User: Which surface of the T9SS type A sorting domain-containing protein from Flavobacterium hydrocarbonoxydans does this minibinder cover?

Target: MTTKDGQVLQTCNTQLTLKSSYEAKLYPNPVQPGQTITVEADFPAEELETLQISIYSLSGKLIKTLKTSTSKTEIALPQATEGSTYLVLLQTANIKKSLKVIVNK

Starting binder: SKSEEALAFLKEVKAKLKAGGLTKKEYKEMFQKMADIHDENQDELSDEENDAFWDAMDANAKAVEALS

Co-folded model of the target and the binder:
Amino acid sequence: MTTKDGQVLQTCNTQLTLKSSYEAKLYPNPVQPGQTITVEADFPAEELETLQISIYSLSGKLIKTLKTSTSKTEIALPQATEGSTYLVLLQTANIKKSLKVIVNK
Amino acid sequence: SKSEEALAFLKEVKAKLKAGGLTKKEYKEMFQKMADIHDENQDELSDEENDAFWDAMDANAKAVEALS
């Protein structure tokens, strides 16, 4: 017999842990000059709909910004990025994440 | 602790962003330090604290852009 009060029974599954699993990562890191990076956002689908990715130099200069709706985004860095570190800021309606990427000489 | 030092630095950054009047060089140096400190400490900070770092980095970047 199934009860209408089943929310307690479902607290042990993956839905209970979804909010603690908001993860983002970036690879390769370090990246070779002229190669693309992949930004991977393990976010709920409704959050991905508003995902904006902004790439800054460490001096705070905006290098690139884009909007995407997918969990994996390939990004081409400018050719003049060798020997540099960049900050990648991710934003959705409710999620904010930052990542660092190092470009090899 | 290192997380307490990171939050004290964030408080300093937020005060400087509110006051304004920094040179472009000063904003750039502050951004780099903020990015490094956040990277080193983010696993030990709460979601709210990490959001506050994100907001400060974003605001700092906008200040640099405005001085372009």

Reply: It covers strands bearing the target's Y56, L87, L89 and K96 to K100, plus the loop from L58 to G60. The binder uses its second and third helices, with F31 against that loop and W54 near target L89 and K96. All structures and outcomes here are model predictions, so experiments might show something different.

User: What happens with D to L at position 39 and A to L at position 63 of the binder?

Reply: This candidate ranks higher and becomes the parent sequence. On helix 2, L39 gives up aspartate's salt bridge to target K100 but lies against both that lysine and L87, plausibly a good setting for a nonpolar side chain. Position 63 has no lasting target contact either way, though neither mutation is tested alone.

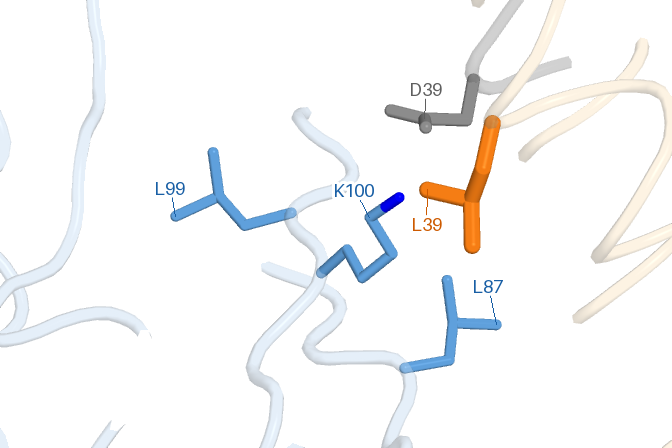
D to L at position 39 near target L87, L99 and K100, with the old side chain gray, the new one orange and target residues blue. Throughout, dashed lines are the polar contacts of just the one model drawn; only those that persist from model to model count as bonds in the text.

User: And K to E at position 28 with D to E at position 58?

Reply: Predicted affinity rises, making this the parent sequence. Residue 28 still rests against target S59, while E58 on helix 3 grazes Q91 as well as Y56. Added negative charge may suit this lysine-bearing target, but the contacts reveal little.

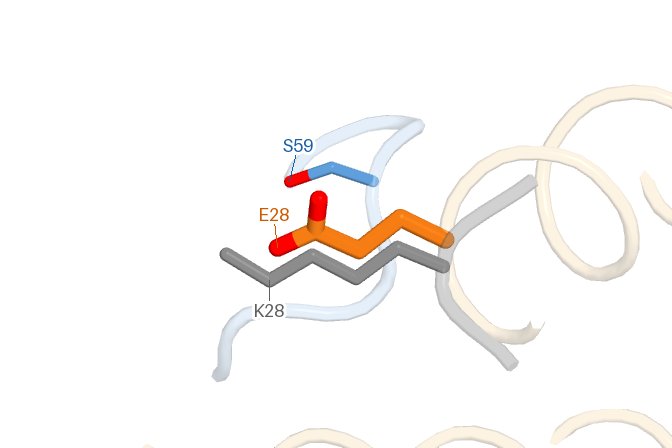
K to E at position 28 beside target S59.

User: How about I to V at position 37?

Reply: It ranks lower and is dropped. Neither side chain keeps contact with the target, so the interface offers no explanation. The smaller valine might support the binder's fold less well.

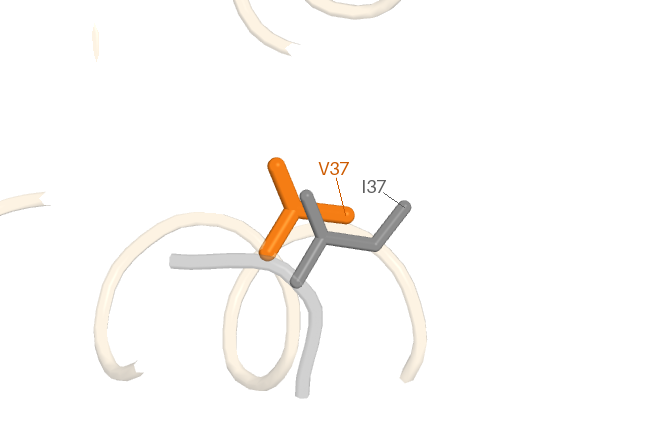
I to V at position 37, with no target residue close enough to draw.

User: What does F to L at position 31 do?

Reply: Predicted affinity falls sharply, so F31 stays. Its ring nestles among target Y56, L58, S59, G60 and L87, whereas leucine reaches only L58 and the binder shifts. A broad, flat side chain seems necessary to fill this spot.

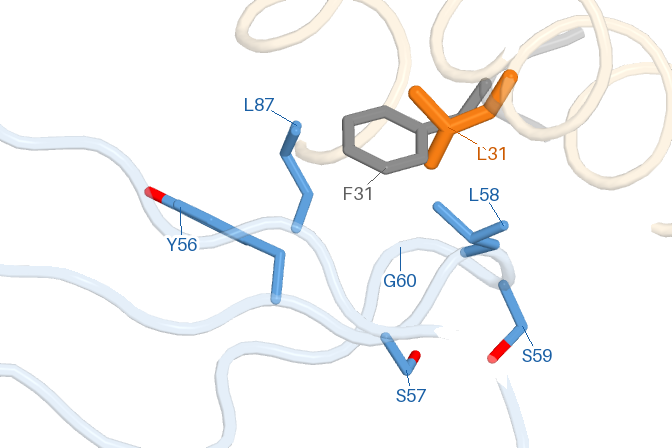
F to L at position 31 near target Y56 to G60 and L87.

User: And F to W at position 31?

Reply: That scores below the parent sequence and is set aside. Tryptophan touches the same target residues, but binder Q32 loses its backbone hydrogen bond to target L58. The larger ring may nudge the helix away from the loop.

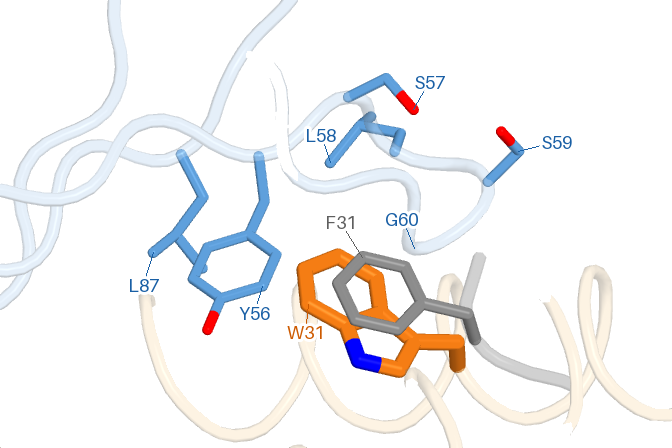
F to W at position 31 near target Y56 to G60 and L87.

User: What about F to Y at position 31?

Reply: It ranks worse, leaving phenylalanine in place. Tyrosine keeps the loop and target L87 but loses Y56. Its hydroxyl may be awkward in this largely nonpolar spot.

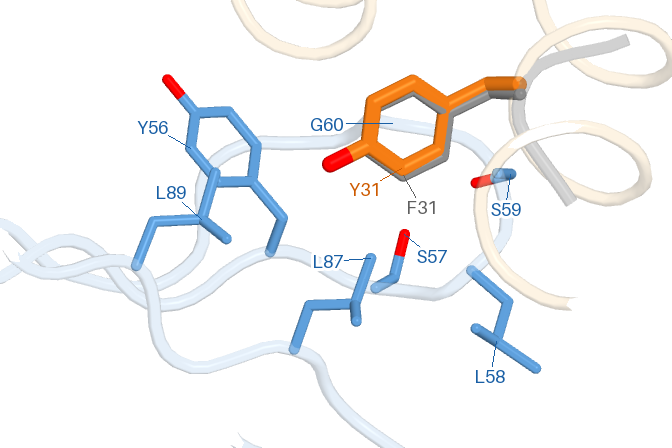
F to Y at position 31 near target Y56 to G60, L87 and L89.

User: How does E to K at position 28 fare with A to G at position 61?

Reply: The pair ranks far lower and is discarded. Residue 28 still meets target S59, but G61 only brushes the loop, where alanine sat against Y56 and G60. Glycine removes a methyl and may loosen helix 3, although the charge reversal could also contribute.

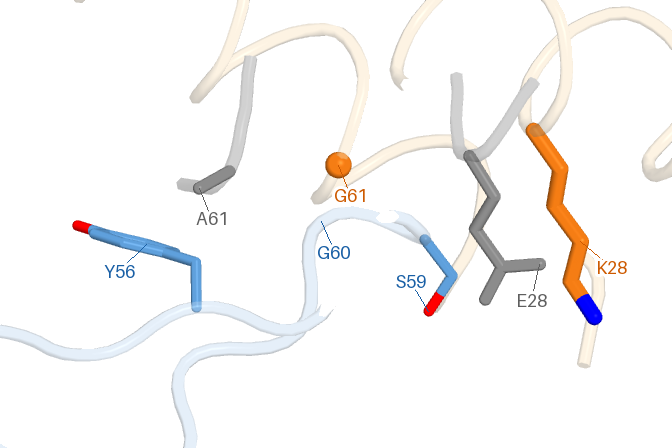
E to K at position 28 and A to G at position 61 near target Y56, S59 and G60.

User: And A to L at position 61?

Reply: Predicted affinity falls, so A61 remains. Leucine still meets target Y56 and G60, but binder F31 loses Y56 and S59, and Q32 loses its backbone bond. The extra bulk probably disturbs the neighbouring fit.

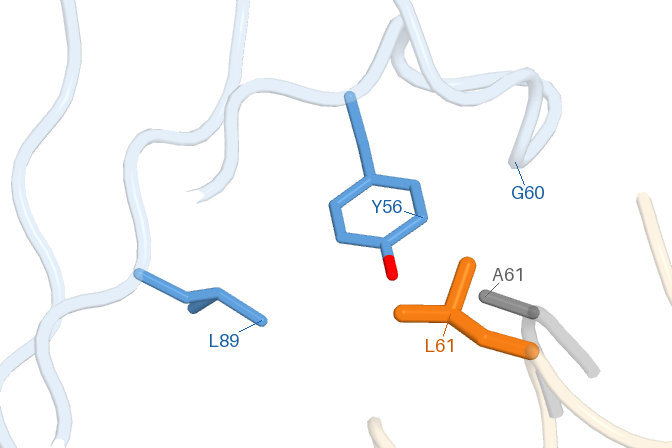
A to L at position 61 near target Y56, G60 and L89.

User: What comes of D to Q at position 51?

Reply: It scores far below the parent sequence, which stands. Glutamine still touches target K96, but further along helix 3, D55 loses its salt bridge to K96 and W54 its hydrogen bonds to the target backbone. Glutamine may unsettle this stretch through its length or lack of charge.

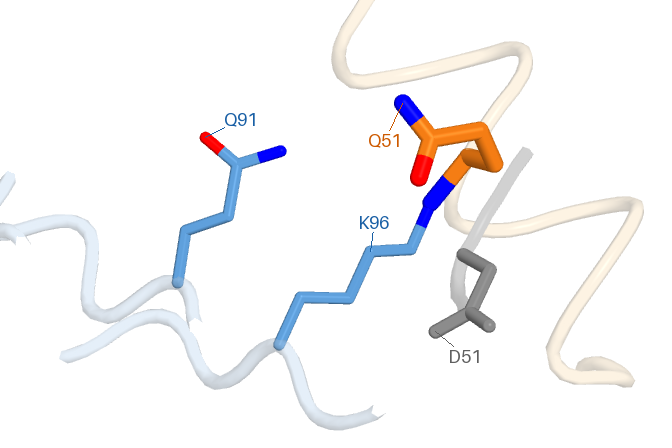
D to Q at position 51 near target Q91 and K96.

User: What about A to V at position 35 with E to D at position 58?

Reply: The ranking is about level, and neither is kept. Valine sits more firmly against target L58 and L87, while D58 skims Y56 and L89, no longer Q91. Binder L39 loses target S98 and L99, perhaps offsetting any gain.

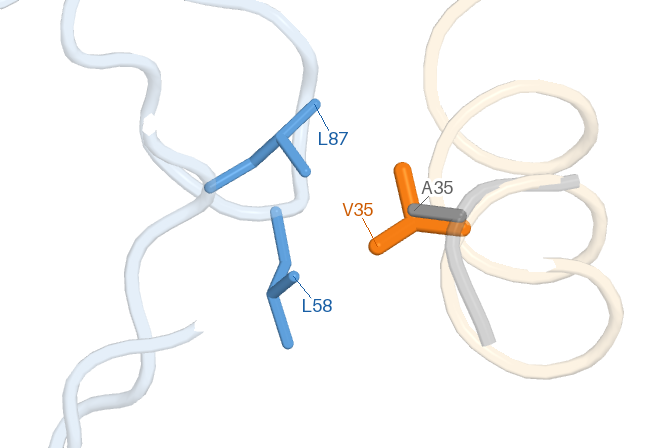
A to V at position 35 near target L58 and L87.

User: And W to A at position 54?

Reply: This ranks better and becomes the parent sequence. Tryptophan spanned target L89 to Q91, K96 and K97, with hydrogen bonds to the backbone, while alanine touches just L89 and K96. On helix 2, however, A35 gains target L87, Q42 gains S98, and D43 forms a backbone hydrogen bond with K19. Removing the ring may let the binder settle more favorably.

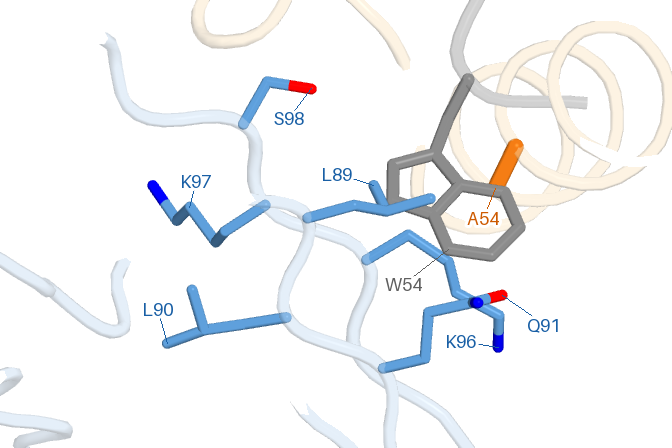
W to A at position 54 near target L89 to Q91 and K96 to S98.

User: What follows from E to Q at position 44 and E to T at position 58?

Reply: Predicted affinity hardly moves, and the parent sequence stays. Residue 44 loses a faint contact with target K19. E58, which now hydrogen-bonds to target Q91, gives way to a threonine that only grazes it, so that bond appears dispensable.

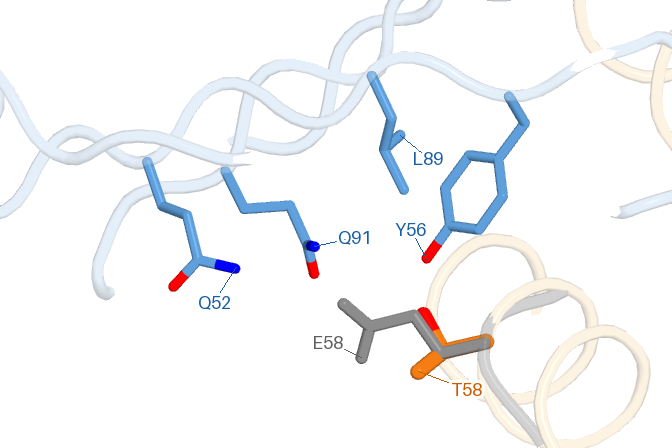
E to T at position 58 near target Q52, Y56, L89 and Q91.

User: How about M to L at position 57 with A to K at position 61?

Reply: The candidate ranks lower and is not adopted. L57 firms up methionine's light contact with target L87, and K61 reaches beyond Y56 to G60 and L62. A long, charged side chain may fit poorly there, but either mutation could be responsible.

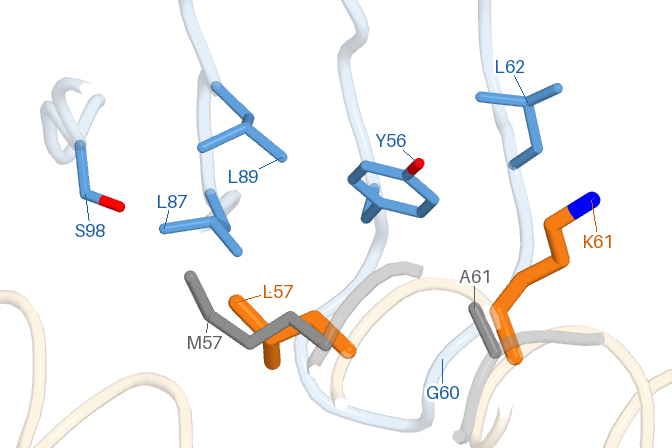
M to L at position 57 and A to K at position 61 near target Y56, G60, L62 and L87.

User: And N to T at position 50 with E to H at position 58?

Reply: Predicted affinity drops steeply, so both are left behind. T50 presses closer to target K96, and H58 lies against L89 and hydrogen-bonds to Y56 as well as Q91. Meanwhile binder A35 loses target L87 and D43 loses K19, suggesting that local gains come at helix 2's expense.

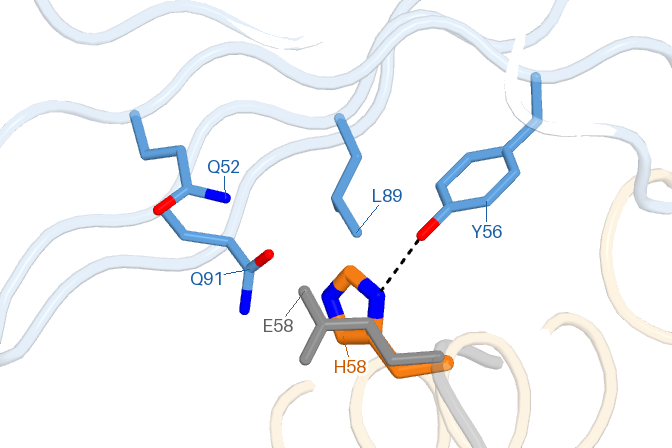
E to H at position 58 near target Q52, Y56, L89 and Q91.

User: What does D to S at position 51 do with A to V at position 61?

Reply: It scores about even with the parent sequence, which is retained. Serine touches target K96 without the salt bridge D51 now makes, valine adds G60, and contacts with target K19 and S20 disappear. The effects may cancel, but charge at 51 does not look essential here.

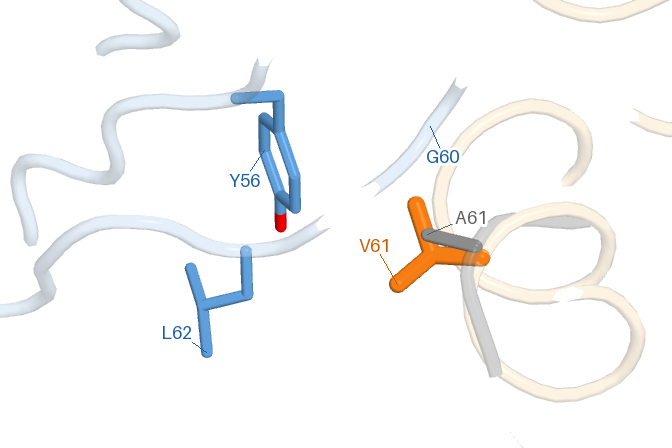
A to V at position 61 near target Y56, G60 and L62.

User: And E to K at position 28 with A to F at position 54?

Reply: This ranks worse and is not carried forward. Residue 28 keeps target S59, and phenylalanine covers much of tryptophan's old patch, while binder H38 loses its hydrogen bond to S98 and A35 loses L87. That fits the idea that bulk at 54 hinders helix 2, though K28 may share the blame.

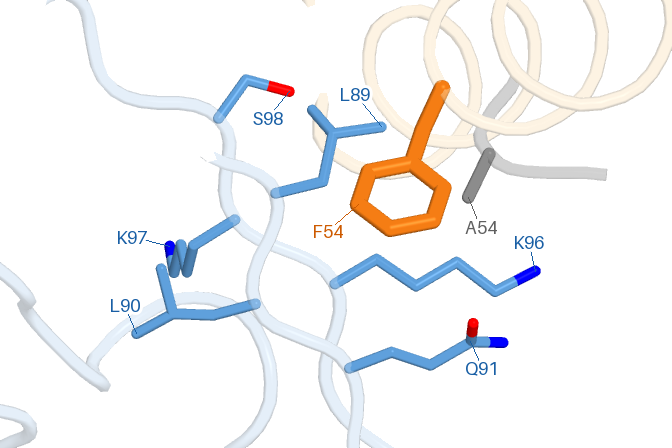
A to F at position 54 near target L89 to Q91 and K96 to S98.

User: What about A to K at position 35?

Reply: Predicted affinity falls, so alanine stays. Lysine reaches target L58 as well as L87, but binder Q32 loses its backbone bond to L58. A long, charged residue probably suits these leucines poorly.

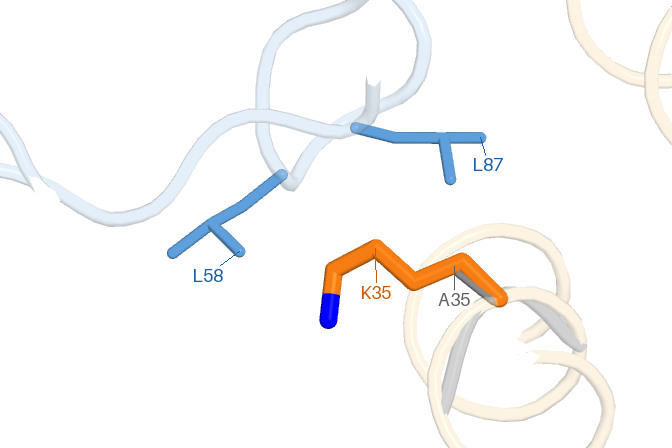
A to K at position 35 near target L58 and L87.

User: Which design is best overall, and what does this target want?

Reply: The best is the candidate that introduced A54, which also carries E28, L39, E58 and L63. It ranks far above the start, with a confidently predicted interface.

Final binder: SKSEEALAFLKEVKAKLKAGGLTKKEYEEMFQKMADIHLENQDELSDEENDAFADAMEANAKLVEALS

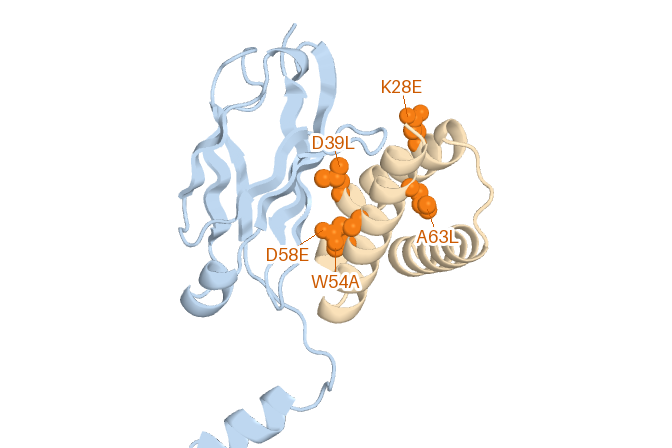
The final complex, with the target pale blue, the binder pale orange and side chains that differ from the start as orange spheres.

The predictions favor phenylalanine at binder position 31, against target Y56, L87 and the loop from L58 to G60, and small nonpolar residues at 35, 54 and 61. Leucine at 39 covers target L87 and S98 to K100, and glutamate at 28 meets S59, although each arrived with another mutation.

Polar residues complete the modelled interface: binder Q32 bonds to the backbone of target L58, H38 and Q42 bond to S98, and D43 and D51 pair with K97 and K96. Position 58 appears to accept glutamate, aspartate or threonine.

The predictions argue against leucine, tryptophan or tyrosine at 31, lysine at 35, valine at 37, glutamine at 51, tryptophan at 54 and leucine at 61. Glycine or lysine at 61, phenylalanine at 54 and histidine at 58 are also suspect, though seen only in pairs. Extra contact at one position is often a poor trade when it disturbs the fit of helix 2.